# Shaping a minibinder for a UPF0102 protein

The target is the UPF0102 protein SAMN05216289_12260 from Pseudomonadota. The site considered here spans its N-terminal helix and neighbouring strands and loops.

Target sequence: MRSTGALFEDIALAHAQRDGLQLIARNFNCRFGELDLVMRDRDVVVFLEVRYRRSQGFGGGLDSVSAAKRDRLSKAASLFLQANPALGRQPCRFDVMAIGGTPDSPSIDWRRNAFDTQ

Starting binder sequence: MISFSSLGSFSTAEIIKEYSELFEKLIKEGEKLAKKKNISEKEIKEYLFKLRALTNFFRQELKKQ

Co-folded model of the target and the binder:
Amino acid sequence: MRSTGALFEDIALAHAQRDGLQLIARNFNCRFGELDLVMRDRDVVVFLEVRYRRSQGFGGGLDSVSAAKRDRLSKAASLFLQANPALGRQPCRFDVMAIGGTPDSPSIDWRRNAFDTQ
Amino acid sequence: MISFSSLGSFSTAEIIKEYSELFEKLIKEGEKLAKKKNISEKEIKEYLFKLRALTNFFRQELKKQ
Repeated sequence: MRSTGALFEDIALAHAQRDGLQLIARNFNCRFGELDLVMRDRDVVVFLEVRYRRSQGFGGGLDSVSAAKRDRLSKAASLFLQANPALGRQPCRFDVMAIGGTPDSPSIDWRRNAFDTQ
Repeated sequence: MISFSSLGSFSTAEIIKEYSELFEKLIKEGEKLAKKKNISEKEIKEYLFKLRALTNFFRQELKKQ
């Protein structure tokens, strides 16, 4: 059974592909957690975190991924690159795509380079 | 290695095909929901929200053409 978030991941993927990114992998699971979407933007490997929010209130702000979550994503990305050596020499980045807004005016807030891997 | 330099914007037909596939997935979710013994108000609202959101994203993508 697929989670409710699977549709929003599908929407995020479609949006990223329309922007020219190509899918490498999705839903990579490891001991540190899950990588939602792994994409390629030219020669850059993009780890794209998809977030779903019901409302766009002030203070939902930076789509801040907690320090603990950033650490887990960085470790998961490291394992992914180790498992895919052909990608390991390419630069990488972490993006966050927040899906929210109202039902009548949905929005995507795509933050490229949302945090550093170093 | 495949070159990615030829990537462009999706055509209208490609957008319609892509969103048709997404609507099909959402319809299947609705069929599963309809088979449940007990369907909560929250589940109904979530399903309707997804349907509206997907429709409006589709409209937005078509407007870019």

All structures and binding outcomes described here are computed, not measured in a laboratory. The starting binder has 65 residues, two helices and no reliably predicted position on the target. It is our first lead, and each design is built from and compared with the current lead. All mutations are in the binder.

## Design 1

What follows from p.Leu22Tyr + p.Lys25Glu + p.Leu26Phe in helix 1?

Prediction: The modelled interface deteriorates. Two new aromatic rings and a charge reversal leave the binder's placement uncertain, so contacts cannot explain the result.

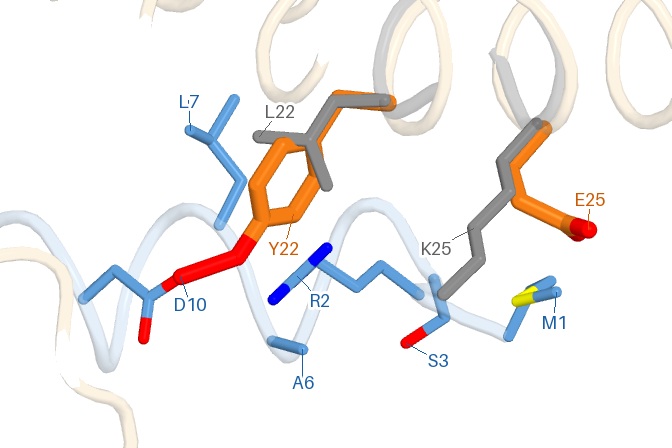
Mutations p.Leu22Tyr + p.Lys25Glu near target Leu7 and Asp10, with the old binder overlaid on the new pose, old side chains gray, new ones orange and target residues blue. In every panel, a dashed line is a polar contact in that particular model; some don't hold up in repeat predictions, and the text doesn't count them.

## Design 2

How does p.Phe10Tyr + p.Asn56Ile + p.Phe57Val fare?

Prediction: The modelled interface deteriorates. A loop gains a hydroxyl and helix 2 gains two beta-branched residues, which helices generally disfavor, but no dependable pose emerges to confirm a cause.

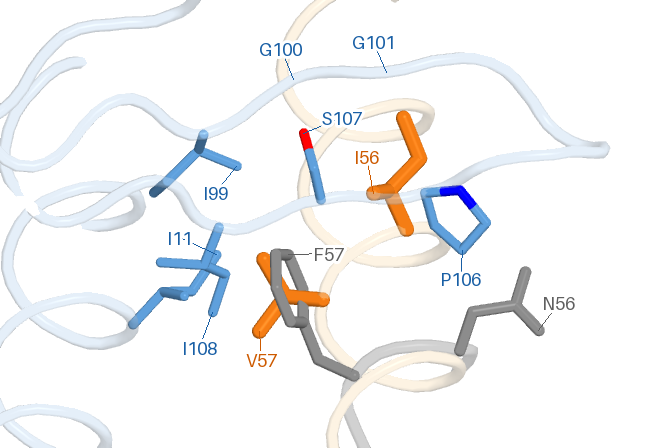
Mutations p.Asn56Ile + p.Phe57Val near target Ile11, Pro106 and Ile108.

## Design 3

What if helix 2 trades two charges for amides through p.Arg52Gln + p.Glu61Asn?

Prediction: Again the modelled interface deteriorates. Docking remains unresolved, as does the reason.

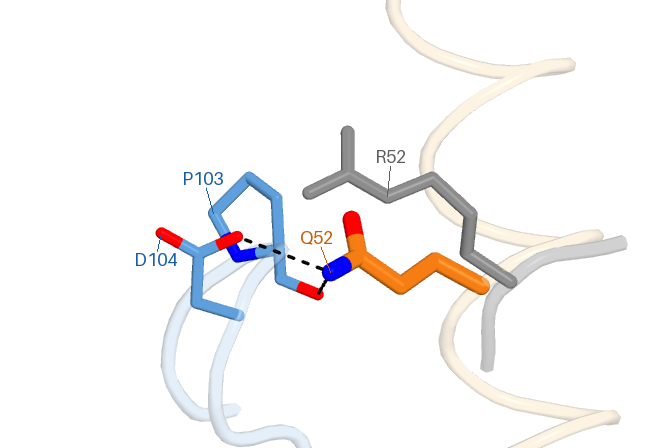
Mutation p.Arg52Gln beside target Pro103 and Asp104.

## Design 4

What comes of p.Phe10Ser + p.Leu54Phe + p.Gln65Asp?

Prediction: The modelled interface deteriorates. A loop loses a ring, helix 2 gains one and the C-terminal residue turns acidic, with no trustworthy contacts to interpret.

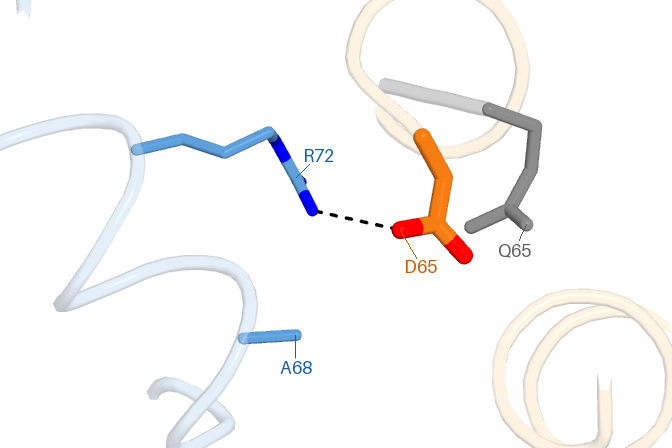
Mutation p.Gln65Asp near target Ala68 and Arg72, with the old binder overlaid on the new pose.

## Design 5

Does p.Leu7Thr + p.Ser9Trp + p.Glu29Val, in the opening loop and helix 1, help?

Prediction: No, the modelled interface deteriorates. With placement still unsettled, the cause is unknown.

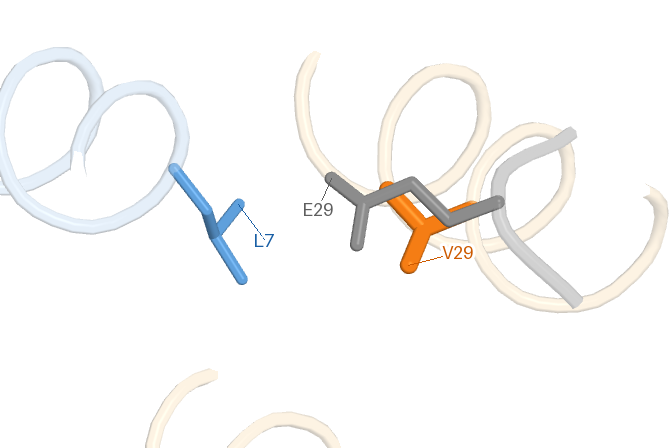
Mutation p.Glu29Val beside target Leu7.

## Design 6

What follows from p.Ala53Phe + p.Phe57Leu, one turn apart in helix 2?

Prediction: The modelled interface improves greatly, and this becomes the current lead. A credible pose appears, with binder Phe53 against target Phe8, Ile11, Ile99, Thr102 and Pro106, and binder Leu57 against target Ile11, Pro106 and Ile108. The ring probably fills a hydrophobic patch that alanine cannot, although neither mutation is tested alone.

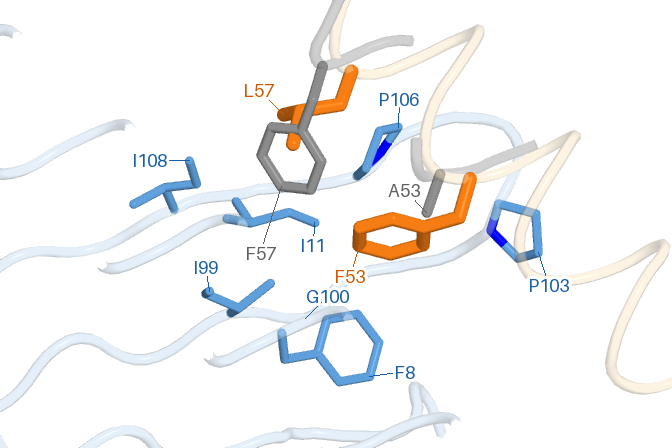
Mutations p.Ala53Phe + p.Phe57Leu among target Phe8, Ile11, Ile99, Pro106 and Ile108.

## Design 7

How does helix 2 take p.Phe49Leu + p.Leu57Asn?

Prediction: The modelled interface deteriorates sharply, and the pose becomes unreliable. In the current lead, binder Phe49 touches target Thr4, Arg54 and Pro103, while binder Leu57 lies among nonpolar side chains. An amide there would probably shed water without finding good hydrogen-bond partners.

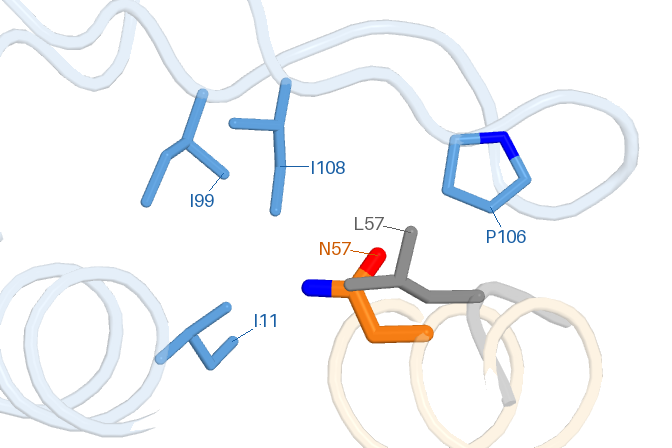
Mutation p.Leu57Asn among target Ile11, Ile99, Pro106 and Ile108.

## Design 8

What about p.Glu29Gln + p.Phe49Leu, one in each helix?

Prediction: The modelled interface deteriorates. Binder residue 29 makes no lasting contact either way. Binder Leu49 retains target Pro103 but misses Thr4 and Arg54, and binder Glu46 loses its hydrogen bond to target Thr4. Leucine seems too small here, yet the pose survives, suggesting that binder Asn57 drives the larger decline in design 7.

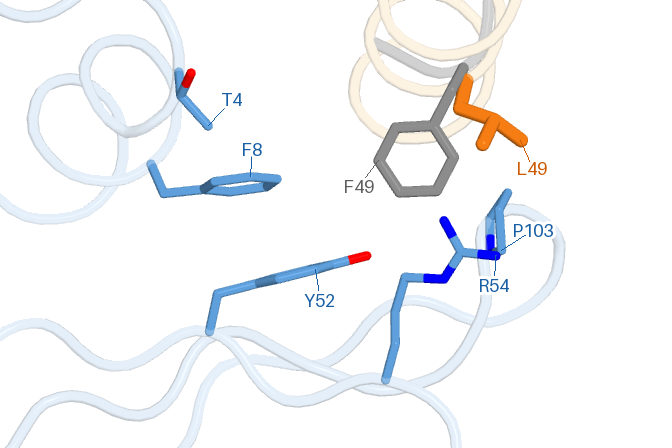
Mutation p.Phe49Leu near target Thr4, Phe8, Arg54 and Pro103.

## Design 9

Does p.Glu29Tyr + p.Phe49Trp + p.Lys50Thr, across both helices, help?

Prediction: Yes, the modelled interface improves, and all three mutations carry forward. Unlike the glutamate, binder Tyr29 rests along target Met1 to Thr4. Binder Trp49 keeps target Arg54 and Pro103, exchanges Thr4 for Phe8, and hydrogen-bonds to the Arg54 backbone, which a phenyl ring cannot do.

Binder Thr50 keeps target Thr4 but releases Leu7, which binder Leu26 now meets. Broader aromatic coverage plausibly helps, though individual contributions cannot be separated.

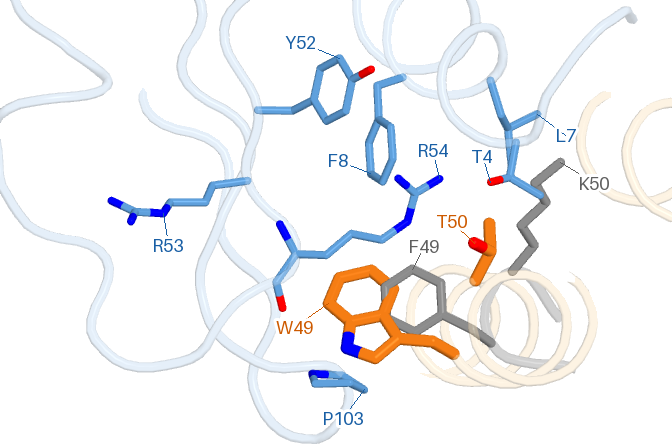
Mutations p.Phe49Trp + p.Lys50Thr near target Thr4, Phe8, Arg54 and Pro103.

## Design 10

What comes of p.Ser3Asn + p.Ile15Leu, in the opening loop and helix 1?

Prediction: The modelled interface is essentially unchanged, so the current lead stays. Binder residue 3 has no persistent partner, and both isomers at position 15 lean on target Arg18, consistent with a conservative swap.

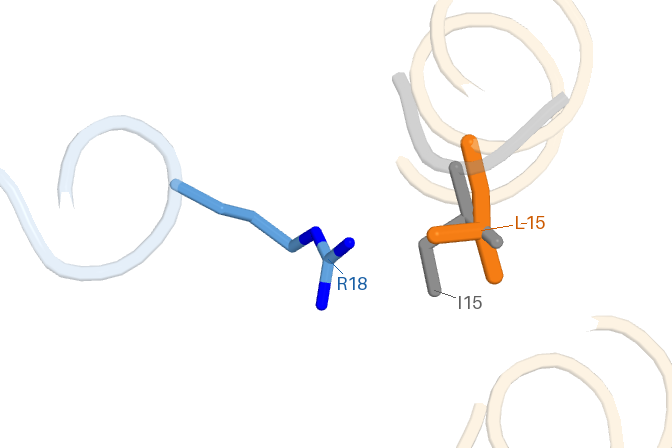
Mutation p.Ile15Leu beside target Arg18.

## Design 11

How does p.Phe4Pro + p.Ile15Leu + p.Glu18Ser fare in the same segments?

Prediction: The modelled interface improves, and all three are kept. Binder Ser18 replaces glutamate's salt bridge to target Arg18 with a hydrogen bond. That arginine also loses its bridge to binder Glu61, but gains packing and a hydrogen bond from binder Tyr19.

Binder residue 4 stays clear of the target, and Leu15 appears neutral in design 10. The smaller serine may therefore help by letting helix 1 settle differently, though an indirect proline effect remains possible.

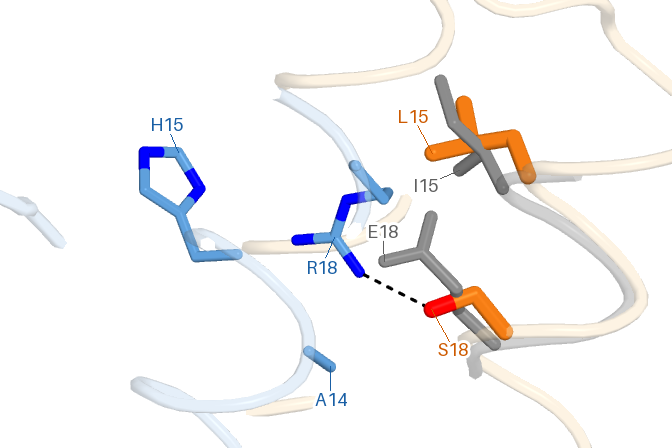
Mutations p.Ile15Leu + p.Glu18Ser near target Ala14, His15 and Arg18.

## Design 12

What does p.Met1Lys + p.Leu22Ile + p.Glu61Ala do?

Prediction: The modelled interface deteriorates. In helix 1, binder Ile22 keeps target Asp10 and Ile11 but swaps Ala14 for Leu7. Target Arg18 gains a hydrogen bond to the binder's Ala61 backbone while losing those to binder Ser18 and Tyr19. Isoleucine's branching may shift the helix.

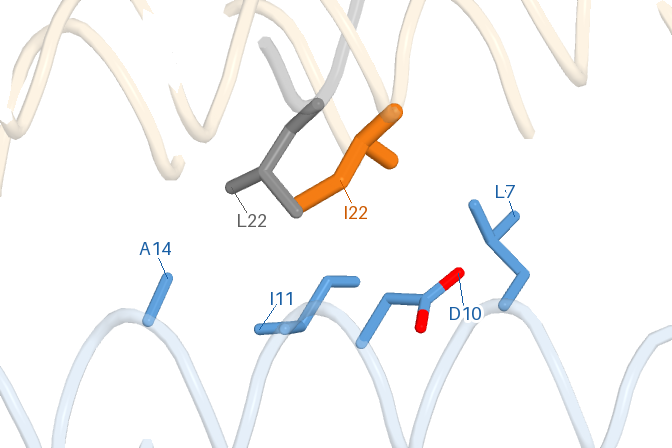
Mutation p.Leu22Ile among target Leu7, Asp10, Ile11 and Ala14.

## Design 13

Does p.Ile2Lys + p.Leu51Phe, in the opening loop and helix 2, matter?

Prediction: It does: the modelled interface deteriorates. Neither position consistently reaches the target before or after, so contacts offer no explanation.

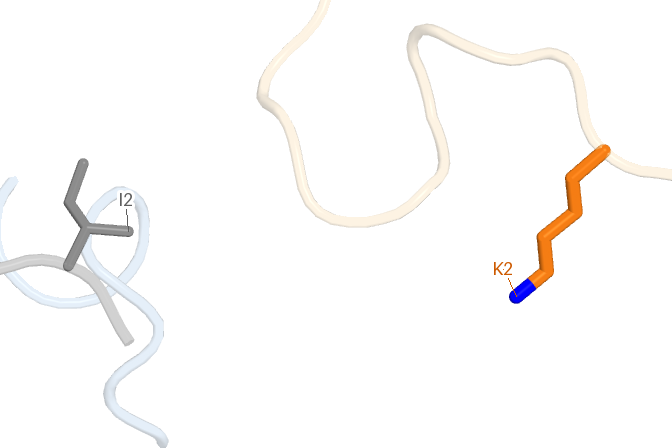
Mutation p.Ile2Lys, with the old binder overlaid on the new pose and no target residue near enough to draw.

## Design 14

What follows from p.Tyr19Phe + p.Arg52Ala + p.Phe53Met, across both helices?

Prediction: The modelled interface deteriorates. Lacking a hydroxyl, binder Phe19 loses the hydrogen bond to target Arg18. Binder Ala52 cannot keep arginine's salt bridge to target Asp104. Binder Met53 holds target Phe8, Gly100 and Pro106 but gives up Ile99, Thr102 and Pro103. Any of these losses could contribute.

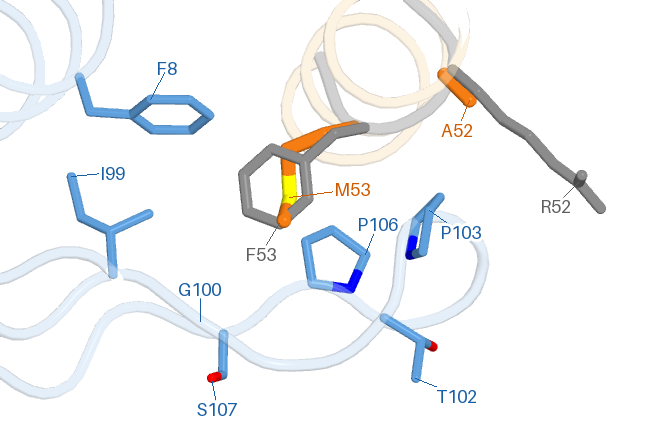
Mutations p.Arg52Ala + p.Phe53Met near target Phe8, Ile99, Pro103 and Pro106.

## Design 15

What if the binder receives p.Ser3Gly + p.Tyr19Trp + p.Leu22Tyr?

Prediction: The modelled interface deteriorates markedly. Binder Trp19 only grazes target Arg18, without tyrosine's hydrogen bond. Binder Tyr22 keeps target Ile11 and gains Leu7, but leaves Asp10 and Ala14. The larger rings may fit poorly between the facing helices.

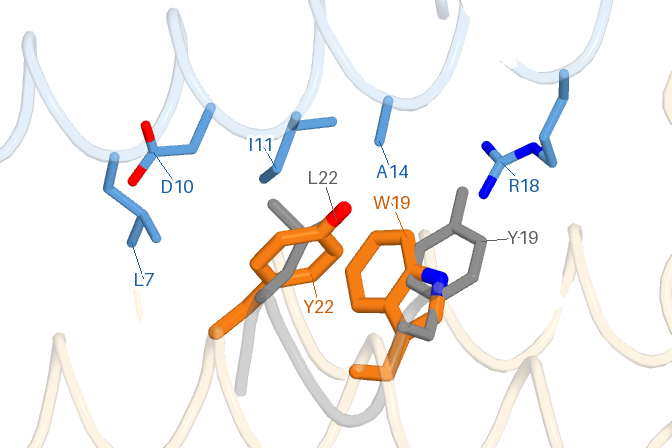
Mutations p.Tyr19Trp + p.Leu22Tyr near target Leu7, Ile11, Ala14 and Arg18.

## Design 16

How does helix 2 take p.Phe53Leu + p.Glu61Val?

Prediction: Here the modelled interface deteriorates steeply. Binder Leu53 retains only target Phe8 and Pro106, suggesting that hydrophobicity without the ring's reach is insufficient. Binder Val61 meets target Arg18, whose lost hydrogen bond to binder Ser18 may add to the cost.

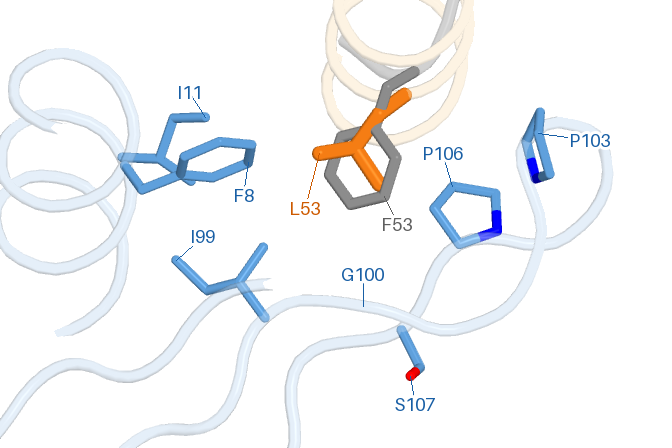
Mutation p.Phe53Leu among target Phe8, Ile99, Pro103 and Pro106.

## Design 17

What comes of p.Ser3Glu + p.Tyr19Trp + p.Glu46Tyr?

Prediction: The modelled interface deteriorates greatly. In helix 2, binder Tyr46 touches target Thr4 and Phe8 instead of Arg54. Binder Trp19 has no stable contact, and target Arg18 loses its hydrogen bonds to binder positions 18 and 19. Shared with design 15, the tryptophan is a likely but unproven cause.

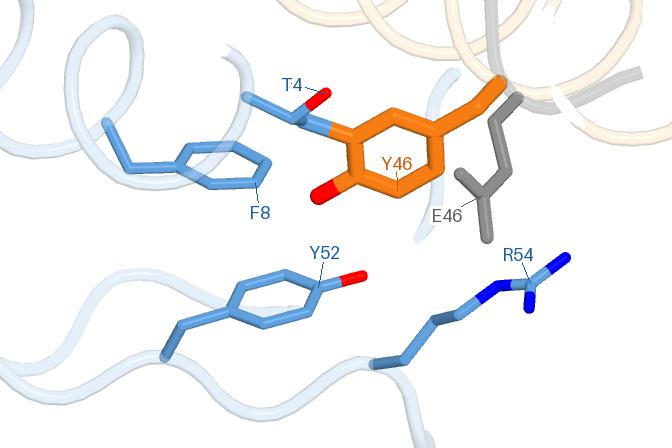
Mutation p.Glu46Tyr near target Thr4, Phe8, Tyr52 and Arg54.

## What the target wants

Design 11 is the best overall, with a confident modelled interface greatly improved over the start. It carries p.Phe4Pro + p.Ile15Leu + p.Glu18Ser + p.Glu29Tyr + p.Phe49Trp + p.Lys50Thr + p.Ala53Phe + p.Phe57Leu.

Final binder sequence: MISPSSLGSFSTAELIKSYSELFEKLIKYGEKLAKKKNISEKEIKEYLWTLRFLTNLFRQELKKQ

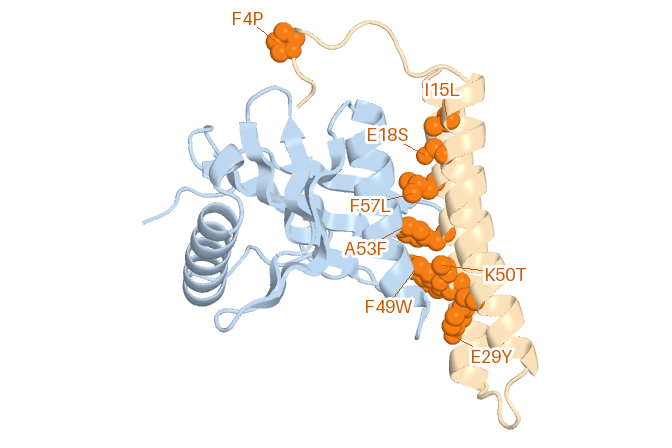
The final complex, with the target pale blue, the binder pale orange and side chains that differ from the start as orange spheres.

On helix 2, the predictions favor a hydrophobic face: binder Phe53 over target Phe8, Ile99 and the adjoining loop, binder Leu57 against target Pro106 and Ile108, and a large aromatic, binder Trp49, beside target Phe8, Arg54 and Pro103. At the edge, binder Arg52 pairs with target Asp104, while binder Asn56 and Gln60 hydrogen-bond to the target backbone.

On helix 1, they favor binder Leu22 against target Asp10, Ile11 and Ala14, binder Tyr29 along the target's N-terminus, and the hydroxyl-bearing binder Ser18 and Tyr19 around target Arg18.

Because every mutation comes with others, these preferences are inferences. Within that limit, the predictions favor binders that avoid leucine at 49, nonaromatic residues at 53, asparagine at 57, tryptophan or phenylalanine at 19, and isoleucine or tyrosine at 22.